# Nanobody design against an Anaerostipes HTH domain-containing protein

Target, an HTH domain-containing protein from Anaerostipes (possibly a single domain of it): MKRRSTEIMQAILRSKENDISAKQFMSRYDISRRTLKNDINEINDFLKTISMEEILITEDGSFKFGGGCLTEKQ

Starting nanobody, numbered sequentially along the chain: QVQLVESGGGLVQPGGSLRLSCAASRSVSRFAYIGWYRQAPGKERESVASHEVLSPTEYADSVKGRFTISRDNAKNTVYLQMNSLKPEDTAVYYCTTREMLRRGNSWGQGTQVTVSS

Here is the predicted structure of the unmutated complex.
Amino acid sequence: MKRRSTEIMQAILRSKENDISAKQFMSRYDISRRTLKNDINEINDFLKTISMEEILITEDGSFKFGGGCLTEKQ
Amino acid sequence: QVQLVESGGGLVQPGGSLRLSCAASRSVSRFAYIGWYRQAPGKERESVASHEVLSPTEYADSVKGRFTISRDNAKNTVYLQMNSLKPEDTAVYYCTTREMLRRGNSWGQGTQVTVSS
């Protein structure tokens, strides 16, 4: 997984102060929404391997849980 | 905030086993952190078991090898398996979690475990 995707994933998993947004990441890394969506897809592939719920970007640039099927974890 | 309800506590003899359950109002597959704390009368609340995603599971030295934290996505529940129980394990046990994308921990109301002859 790319370094940027790893950093975004760690922020999603360890955020303690404020909700996080797609716009914050796009500004921080100077990337398009399409590029961020590709990063989130890579993160979601990893989240599935550890039985965590996938993340979706909303139209307004927030994140939400996808509510999809998840594999059972140990 | 997610609602957590602990169950499975009770009276058990030394050497016995109990499994505590923590039923969650949201999917446990969203929890980046799960933990169990306990508080005995007159003592401070202490961490018993915890797991942050991408980190090793942590246990208090006094429970290592006897207690196991886990989660079951299908049942939407966090567990604490307690084996080889001792009188010193007598306490109110609390479940705690933190969701991905959210700040702060949620806590349950606790379940009493009493280990006595």
């Amino acid at each position: 997984m790319k370094r940027r995707s790893t950093e975004i994933m760690q922020a999603i998993l360890r955020s303690k102060e404020n909700d996080i947004s797609a716009k914050q990441f796009m500004s921080r890394y100077d990337i398009s929404r399409r590029t961020l969506k590709n990063d989130i897809n890579e993160i979601n592939d990893f989240l599935k391997t550890i039985s965590m719920e996938e993340i979706l970007i909303t139209e307004d640039g927030s994140f939400k849980f996808g509510g999809g099927c998840l594999t059972e974890k140990q | 905030q997610v609602q957590l309800v602990e169950s499975g506590g009770g009276l058990v003899q030394p050497g016995g086993s109990l499994r505590l359950s923590c039923a969650a109002s949201r999917s446990v597959s969203r929890f980046a952190y799960i933990g169990w704390y306990r508080q005995a009368p007159g003592k401070e609340r202490e961490s018993v078991a915890s797991h942050e995603v991408l980190s090793p599971t942590e246990y208090a030295d006094s429970v290592k090898g006897r207690f196991t934290i886990s989660r079951d996505n299908a049942k939407n529940t966090v567990y604490l398996q307690m084996n080889s129980l001792k009188p010193e394990d007598t306490a109110v046990y609390y479940c705690t979690t933190r969701e991905m994308l959210r700040r702060g921990n949620s806590w349950g109301q606790g379940t009493q475990v009493t280990v006595s002859s």

All structures and binding effects here, however plausible, were computed rather than measured.

Mutant 1. L101Y changed the binder's CDR3 Leu101, which packed against target Ile12, Phe63 and Phe65 and shared a backbone hydrogen bond with Ile12. Set against the baseline, at this point the starting design, its predicted affinity came out far behind. No reliable bound structure emerged. The longer, more polar tyrosine may not have fitted the leucine's hydrophobic site in this setting.

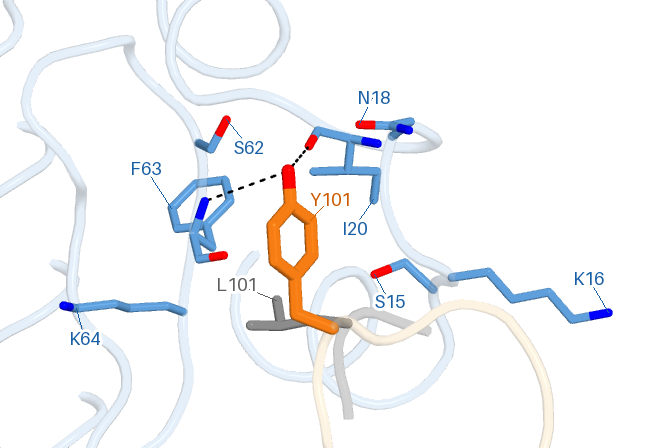
L101Y near target Ser15, Asn18, Ile20 and Phe63, with the old side chain gray, the new one orange and target residues blue. The close-ups each come from a single predicted structure, whose polar contacts are dashed; the text follows the consensus of the predictions, so the two can differ.

Mutant 2. R30M/E52Q replaced two charged binder residues. Arg30 in CDR1 lay against target Glu53 and Phe65 and formed a salt bridge with Glu53, while Glu52 in CDR2 paired with target Arg14. The computed outcome was strongly negative for binding. The complex could not be modelled with confidence. Neither neutral replacement could keep its salt bridge, but the two effects could not be separated.

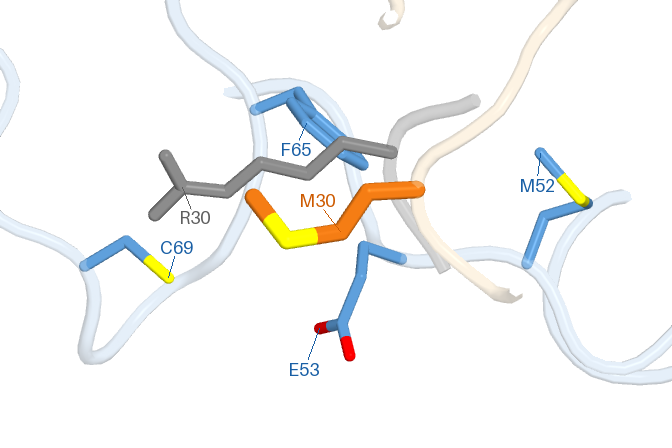
R30M beside target Met52, Glu53 and Phe65.

Mutant 3. S27R/S29N altered two CDR1 serines. Ser27 only grazed target Glu53, whereas Ser29 rested on target Met52 and shared a backbone hydrogen bond with Glu53. Grafting the pair onto the baseline improved its predicted grip, and this became the new baseline. Arg27 reached target Gly68, and Asn29 kept the backbone bond while packing on both Met52 and Glu53. The longer side chains probably covered more of these target loops, though neither was tested alone.

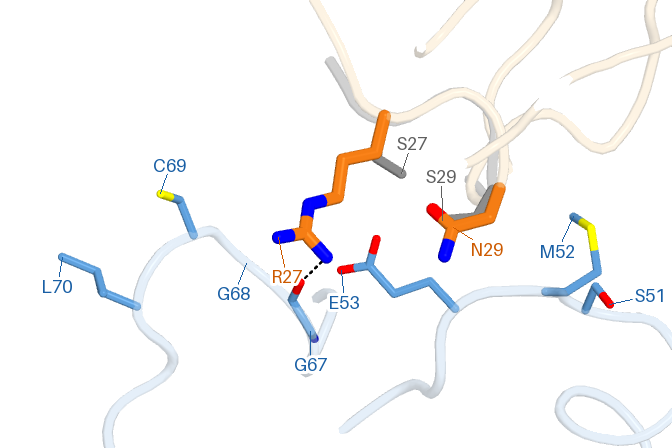
S27R/S29N with target Met52, Glu53, Gly67 and Gly68.

Mutant 4. R30M/R98F removed the binder's Arg30, partner of target Glu53 and Phe65, and its CDR3 Arg98, which hydrogen-bonded to the backbone of target Leu13. The predicted outcome for engagement of the target was a large loss. No dependable pose was found. Phenylalanine cannot donate a side-chain hydrogen bond, but Met30 could also have been responsible.

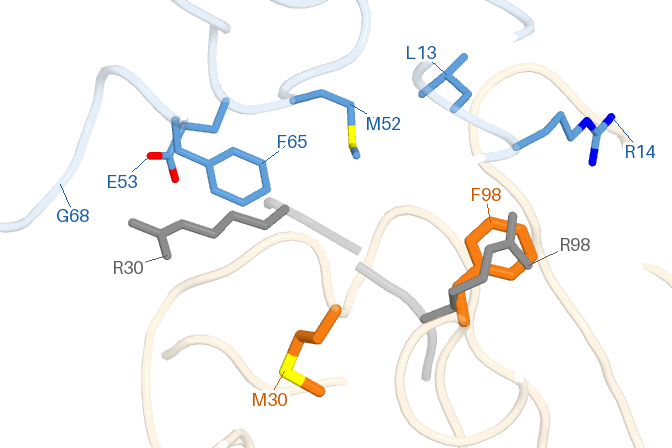
R30M/R98F laid onto the earlier design's pose, with target Leu13, Arg14, Glu53 and Phe65.

Mutant 5. L101H/R103Y edited CDR3, where Leu101 contacted target Ile12, Phe63, Lys64 and Phe65, and Arg103 lay along the target loop from Lys16 to Asn18. With both edits, the binder was predicted to bind far more loosely. Its placement was uncertain. Histidine may have been too polar for the leucine's site, and tyrosine gave up a positive charge near target Glu17.

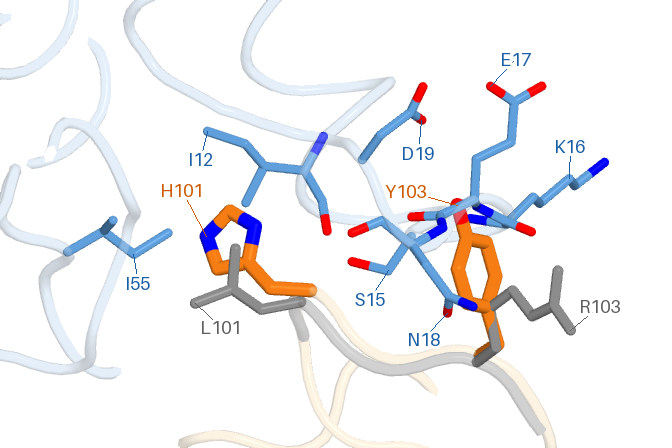
L101H/R103Y laid onto the earlier design's pose, with target Ile12, Lys16, Glu17 and Asn18.

Mutant 6. R30A/R103Q shortened two binder arginines, Arg30 on target Glu53 and Phe65, and Arg103 on target Lys16, Glu17 and Asn18. Predicted affinity fell well behind the baseline. Ala30 only brushed Glu53, and Gln103 scarcely reached Lys16 and Glu17. The binder's Ala32 and Arg98 also lost their contacts with target Leu13, suggesting that thinner packing at these two sites loosened the interface more widely.

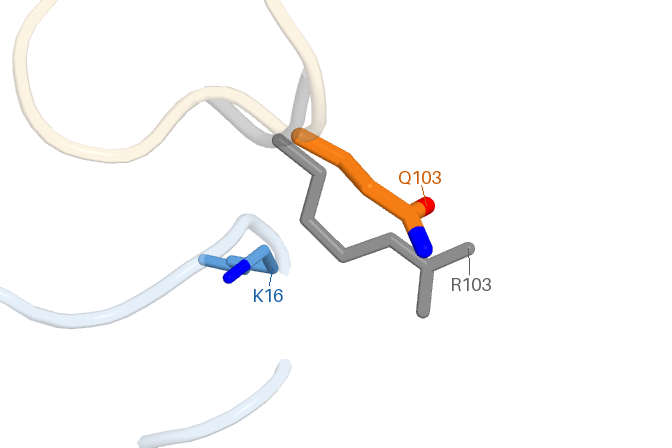
R103Q near target Lys16, with the old binder laid onto the new pose.

Mutant 7. M100L changed the CDR3 methionine that sat against target Leu13, Met52 and Phe65. The computed effect on binding was strongly negative. No trustworthy complex was obtained. Leucine is also hydrophobic, so shape was the likelier problem: its shorter, branched side chain may have fitted poorly with the neighbouring binder residues as they stood.

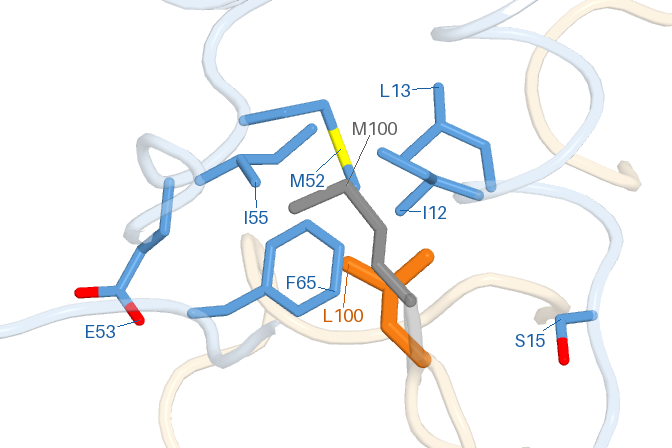
M100L among target Ile12, Leu13, Met52 and Phe65.

Mutant 8. L101Y was tried again, now with Arg27 and Asn29 in the binder. Leu101 had its backbone bond to target Ile12 and packed on Ile12, Phe63, Lys64 and Phe65. The edit greatly loosened the predicted grip. Again the pose was unresolved, so those two CDR1 changes had apparently not helped to accommodate the ring.

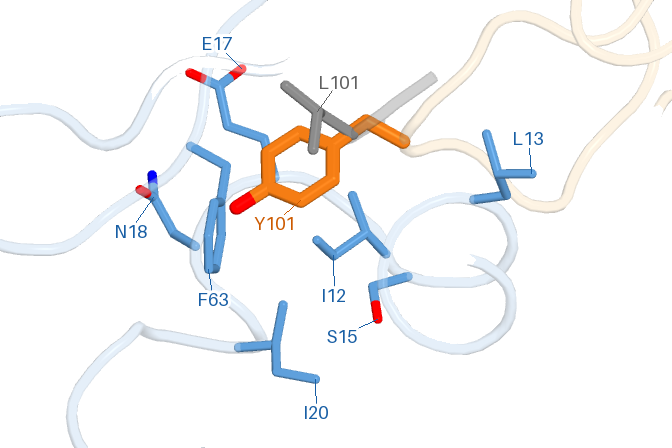
L101Y with target Ile12, Ser15, Asn18 and Phe63.

Mutant 9. F31L replaced a CDR1 phenylalanine that made only glancing contact with target Met52. The predicted result for target engagement was a loss. Leu31 touched Met52 just as lightly, while the binder's Val53 gained target Ile50 and its Arg103 lost target Glu17. These contacts did not clearly explain the result; the ring may have helped to shape CDR1.

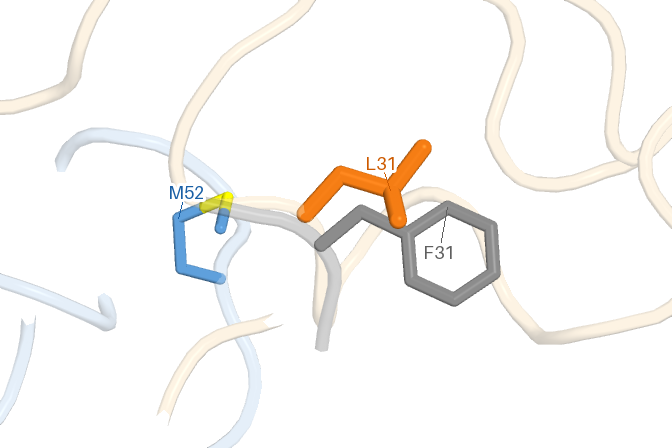
F31L next to target Met52.

Mutant 10. R27Y/M100K changed the binder's Arg27, which rested on target Gly68, and Met100, which contacted target Leu13, Met52 and Phe65. The resulting binder was expected to bind much more loosely. It had no credible docked structure. Putting a lysine charge among hydrophobic side chains was a plausible cause, although the edit was not isolated.

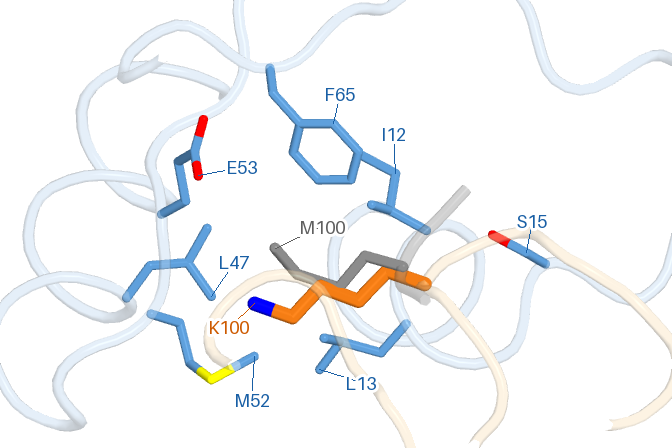
M100K laid onto the earlier design's pose, with target Leu13, Met52 and Phe65.

Mutant 11. M100Y/L101H replaced the adjacent CDR3 residues that together covered target Ile12, Leu13, Met52, Phe63, Lys64 and Phe65. In predicted affinity it trailed the baseline by a wide margin. The model settled on no convincing pose. Two rigid rings with polar groups may have been hard to fit together on this largely hydrophobic surface.

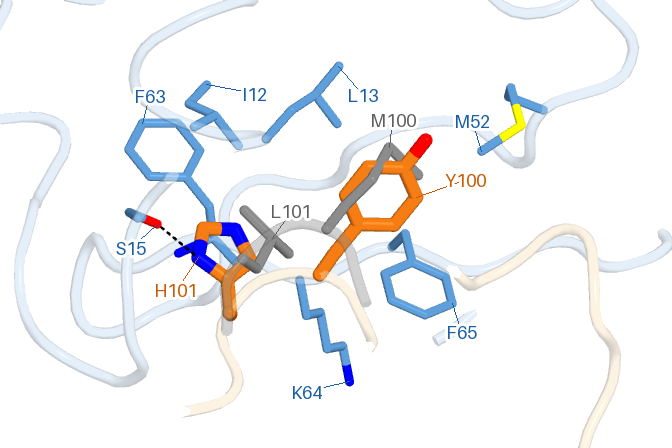
M100Y/L101H with target Ile12, Leu13, Phe63 and Phe65.

Mutant 12. V53L/M100L changed the binder's CDR2 Val53, which packed on target Leu13 and Met52, along with Met100, which touched the same two residues and Phe65. The computed outcome was essentially flat for binding, and the baseline was kept. Leu53 added target Met9 and Ile50, while Leu100 gave up Met52 and gained Met9 and Ile12. The binder's Leu101 traded packing on target Ile12 for Ile55, and its Ala32 left target Leu13. Since M100L alone had fared badly, the larger residue at 53 appeared to compensate, perhaps by filling space in the shared patch.

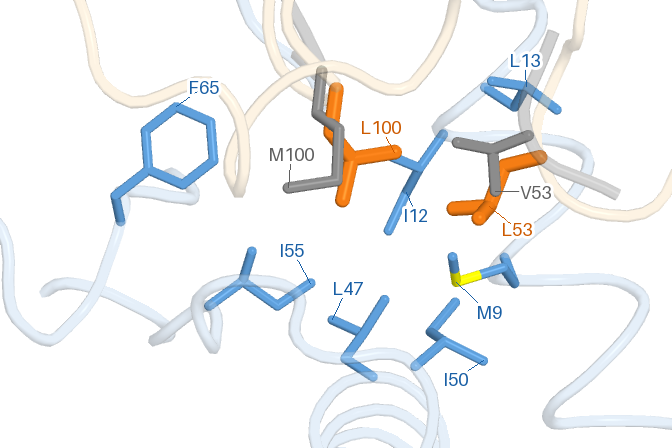
V53L/M100L with target Met9, Ile12, Leu13, Ile50 and Phe65.

Mutant 13. R27W/R102T replaced the binder's Arg27, on target Gly68, and CDR3 Arg102, which hardly met target Ser15. The pair left the predicted grip about unchanged and was not carried forward. Trp27 lay against target Leu70, and Thr102 made a hydrogen bond with Ser15 involving the backbone. The binder's Met100 gained target Leu47, and its Arg103 gained Ser15. Both edited positions seemed tolerant, although opposing effects could have cancelled.

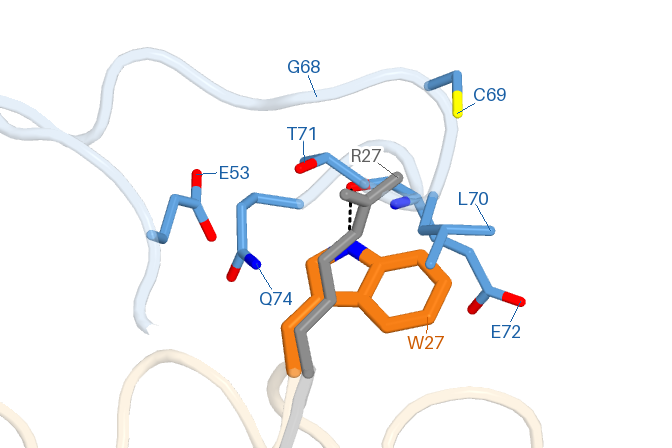
R27W near target Gly68, Leu70 and Thr71.

Mutant 14. R27Y/M100T again changed the binder's Arg27, over target Gly68, and Met100, against target Leu13, Met52 and Phe65. The outcome was a large loss in predicted engagement. Tyr27 packed on target Leu70 and Thr71 and hydrogen-bonded to the Thr71 backbone. Thr100 kept Leu13 and Phe65 but no longer reached Met52. As tryptophan had been tolerated at 27 in mutant 13, the short, polar threonine was the likelier liability.

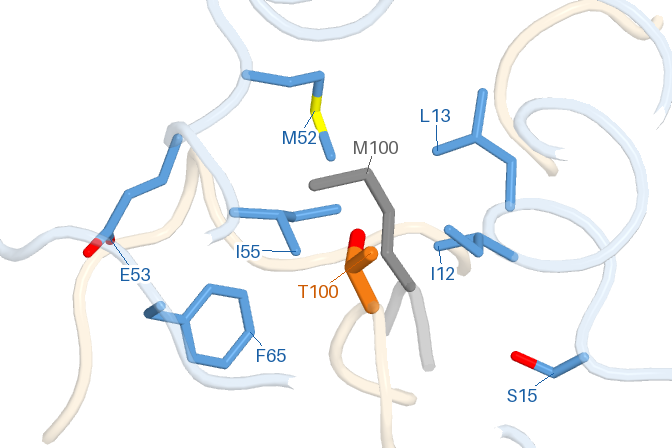
M100T with target Leu13, Met52 and Phe65.

Mutant 15. R30K/F31L edited CDR1 neighbours: Arg30, packed on target Phe65 and paired with Glu53, and Phe31, at the fringe of target Met52. The binder was then predicted to hold the target far more loosely. No firm binding arrangement emerged. F31L alone had cost less, so lysine probably added to the harm despite keeping the positive charge.

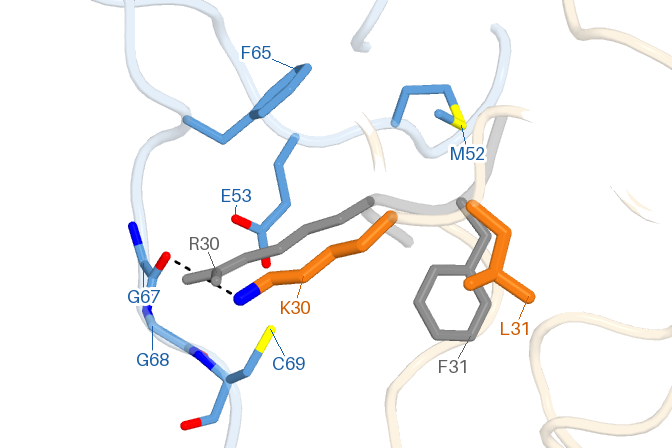
R30K/F31L with target Met52, Glu53 and Phe65.

Mutant 16. R30L/L54Y changed the binder's Arg30, at target Glu53 and Phe65, and CDR2 Leu54, which packed on the target's helical residues Leu13 and Phe46. Its predicted affinity came out far below the baseline's. The complex was too uncertain to assign contacts. Tyrosine may have crowded the helices, or leucine may have fitted badly at 30.

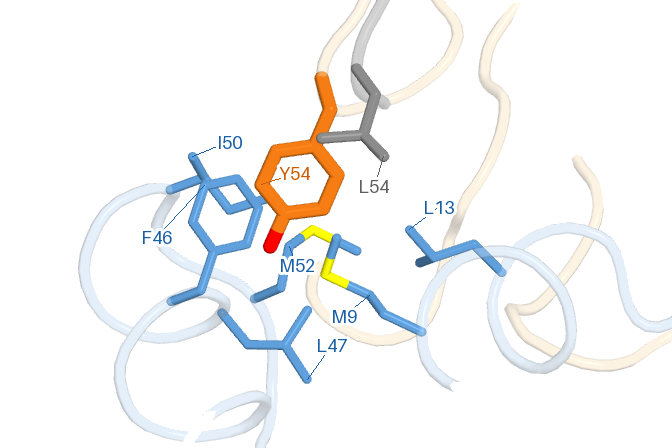
L54Y laid onto the earlier design's pose, with target Met9, Leu13 and Phe46.

Mutant 17. R30T, on its own, replaced the binder arginine that packed on target Glu53 and Phe65 and formed the salt bridge with Glu53. The computed outcome was positive for binding, and this mutant became the baseline. Thr30 kept both packing contacts without the salt bridge, and the binder's Asn29 gained a further hydrogen bond to Glu53. Binder Arg98 and Met100 picked up target Arg14 and Ile12, respectively, while Leu101 lost target Lys64. The salt bridge was therefore dispensable. A compact, branched side chain may have let CDR1 settle more closely while retaining packing that alanine had lacked. The earlier losses with methionine, alanine, lysine and leucine here had all involved a second edit.

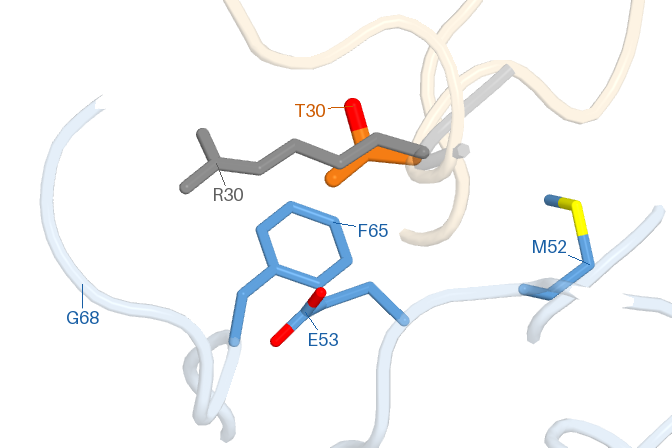
R30T with target Met52, Glu53 and Phe65.

Mutant 18. A32V/L101Y changed CDR1 Ala32, which touched target Leu13, and CDR3 Leu101, which now packed on target Ile12, Ile20, Phe63 and Phe65 and made backbone hydrogen bonds to Ile12 and Ser15. Adding the pair improved the predicted grip, and both edits were kept. Val32 packed on Phe65. Tyr101 lay against target Ser15, Glu17, Asn18 and Phe63, with a backbone-to-backbone bond to Ser15 and a hydrogen bond to the Phe63 backbone. The binder's Asn29 gained packing on target Met52, and Leu54 exchanged target Phe46 for Met9 and Gln10, while binder Glu52 lost its salt bridge to target Arg14. Valine may have covered Phe65 as tyrosine shifted toward the polar loop. L101Y had twice fared badly without Thr30 and Val32, so its fit probably depended on one or both.

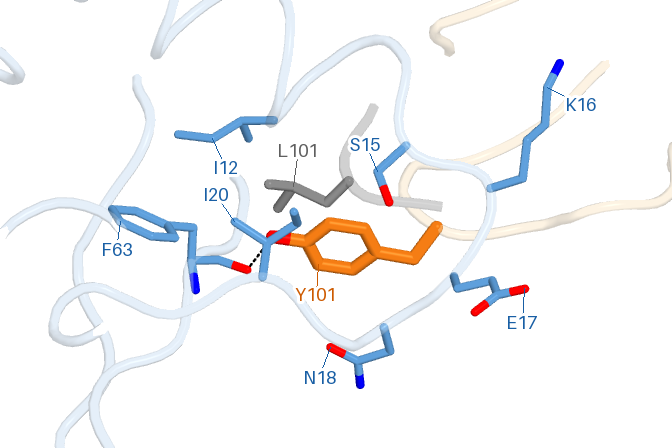
L101Y with target Ser15, Glu17, Asn18 and Phe63.

The best design overall was mutant 18, carrying S27R/S29N/R30T/A32V/L101Y. It was predicted to bind far better than the starting nanobody, with a confidently modelled interface.

Final sequence: QVQLVESGGGLVQPGGSLRLSCAASRRVNTFVYIGWYRQAPGKERESVASHEVLSPTEYADSVKGRFTISRDNAKNTVYLQMNSLKPEDTAVYYCTTREMYRRGNSWGQGTQVTVSS

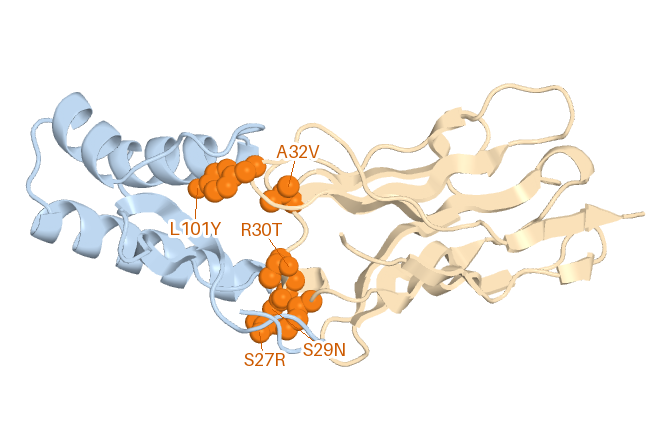
The final complex, with the target pale blue, the binder pale orange and side chains that differ from the start as orange spheres.

The predictions favored hydrophobic cover for the target's Met9, Ile12, Leu13, Met52 and Phe65, supplied in the final design by binder Val32, Val53, Leu54 and Met100. Methionine was the safest choice at 100. Leucine broke even there only alongside Leu53, and every mutant with lysine, threonine or tyrosine there lost heavily.

Around target Glu53, they favored asparagine at binder position 29 for hydrogen bonding, compact threonine at 30 for packing, and arginine at 27, which in the final model formed a salt bridge with Glu53 and reached target Gly67, Gly68 and Leu70. Binder framework residues Arg71 and Asn73 added hydrogen bonds to the target backbone at Ile50 and Ser51. On the target loop from Ser15 to Asn18, the preferred arrangement had binder Arg103 paired with Glu17 and Tyr101 reaching across to Phe63, the tyrosine only in company with Thr30 and Val32.

The predictions argued against replacing binder Phe31 with leucine and, less directly, against histidine at 101. Neither starting salt bridge survived in the best design, so well-fitted packing and backbone hydrogen bonds appeared to matter more to this target than keeping any particular charge pair.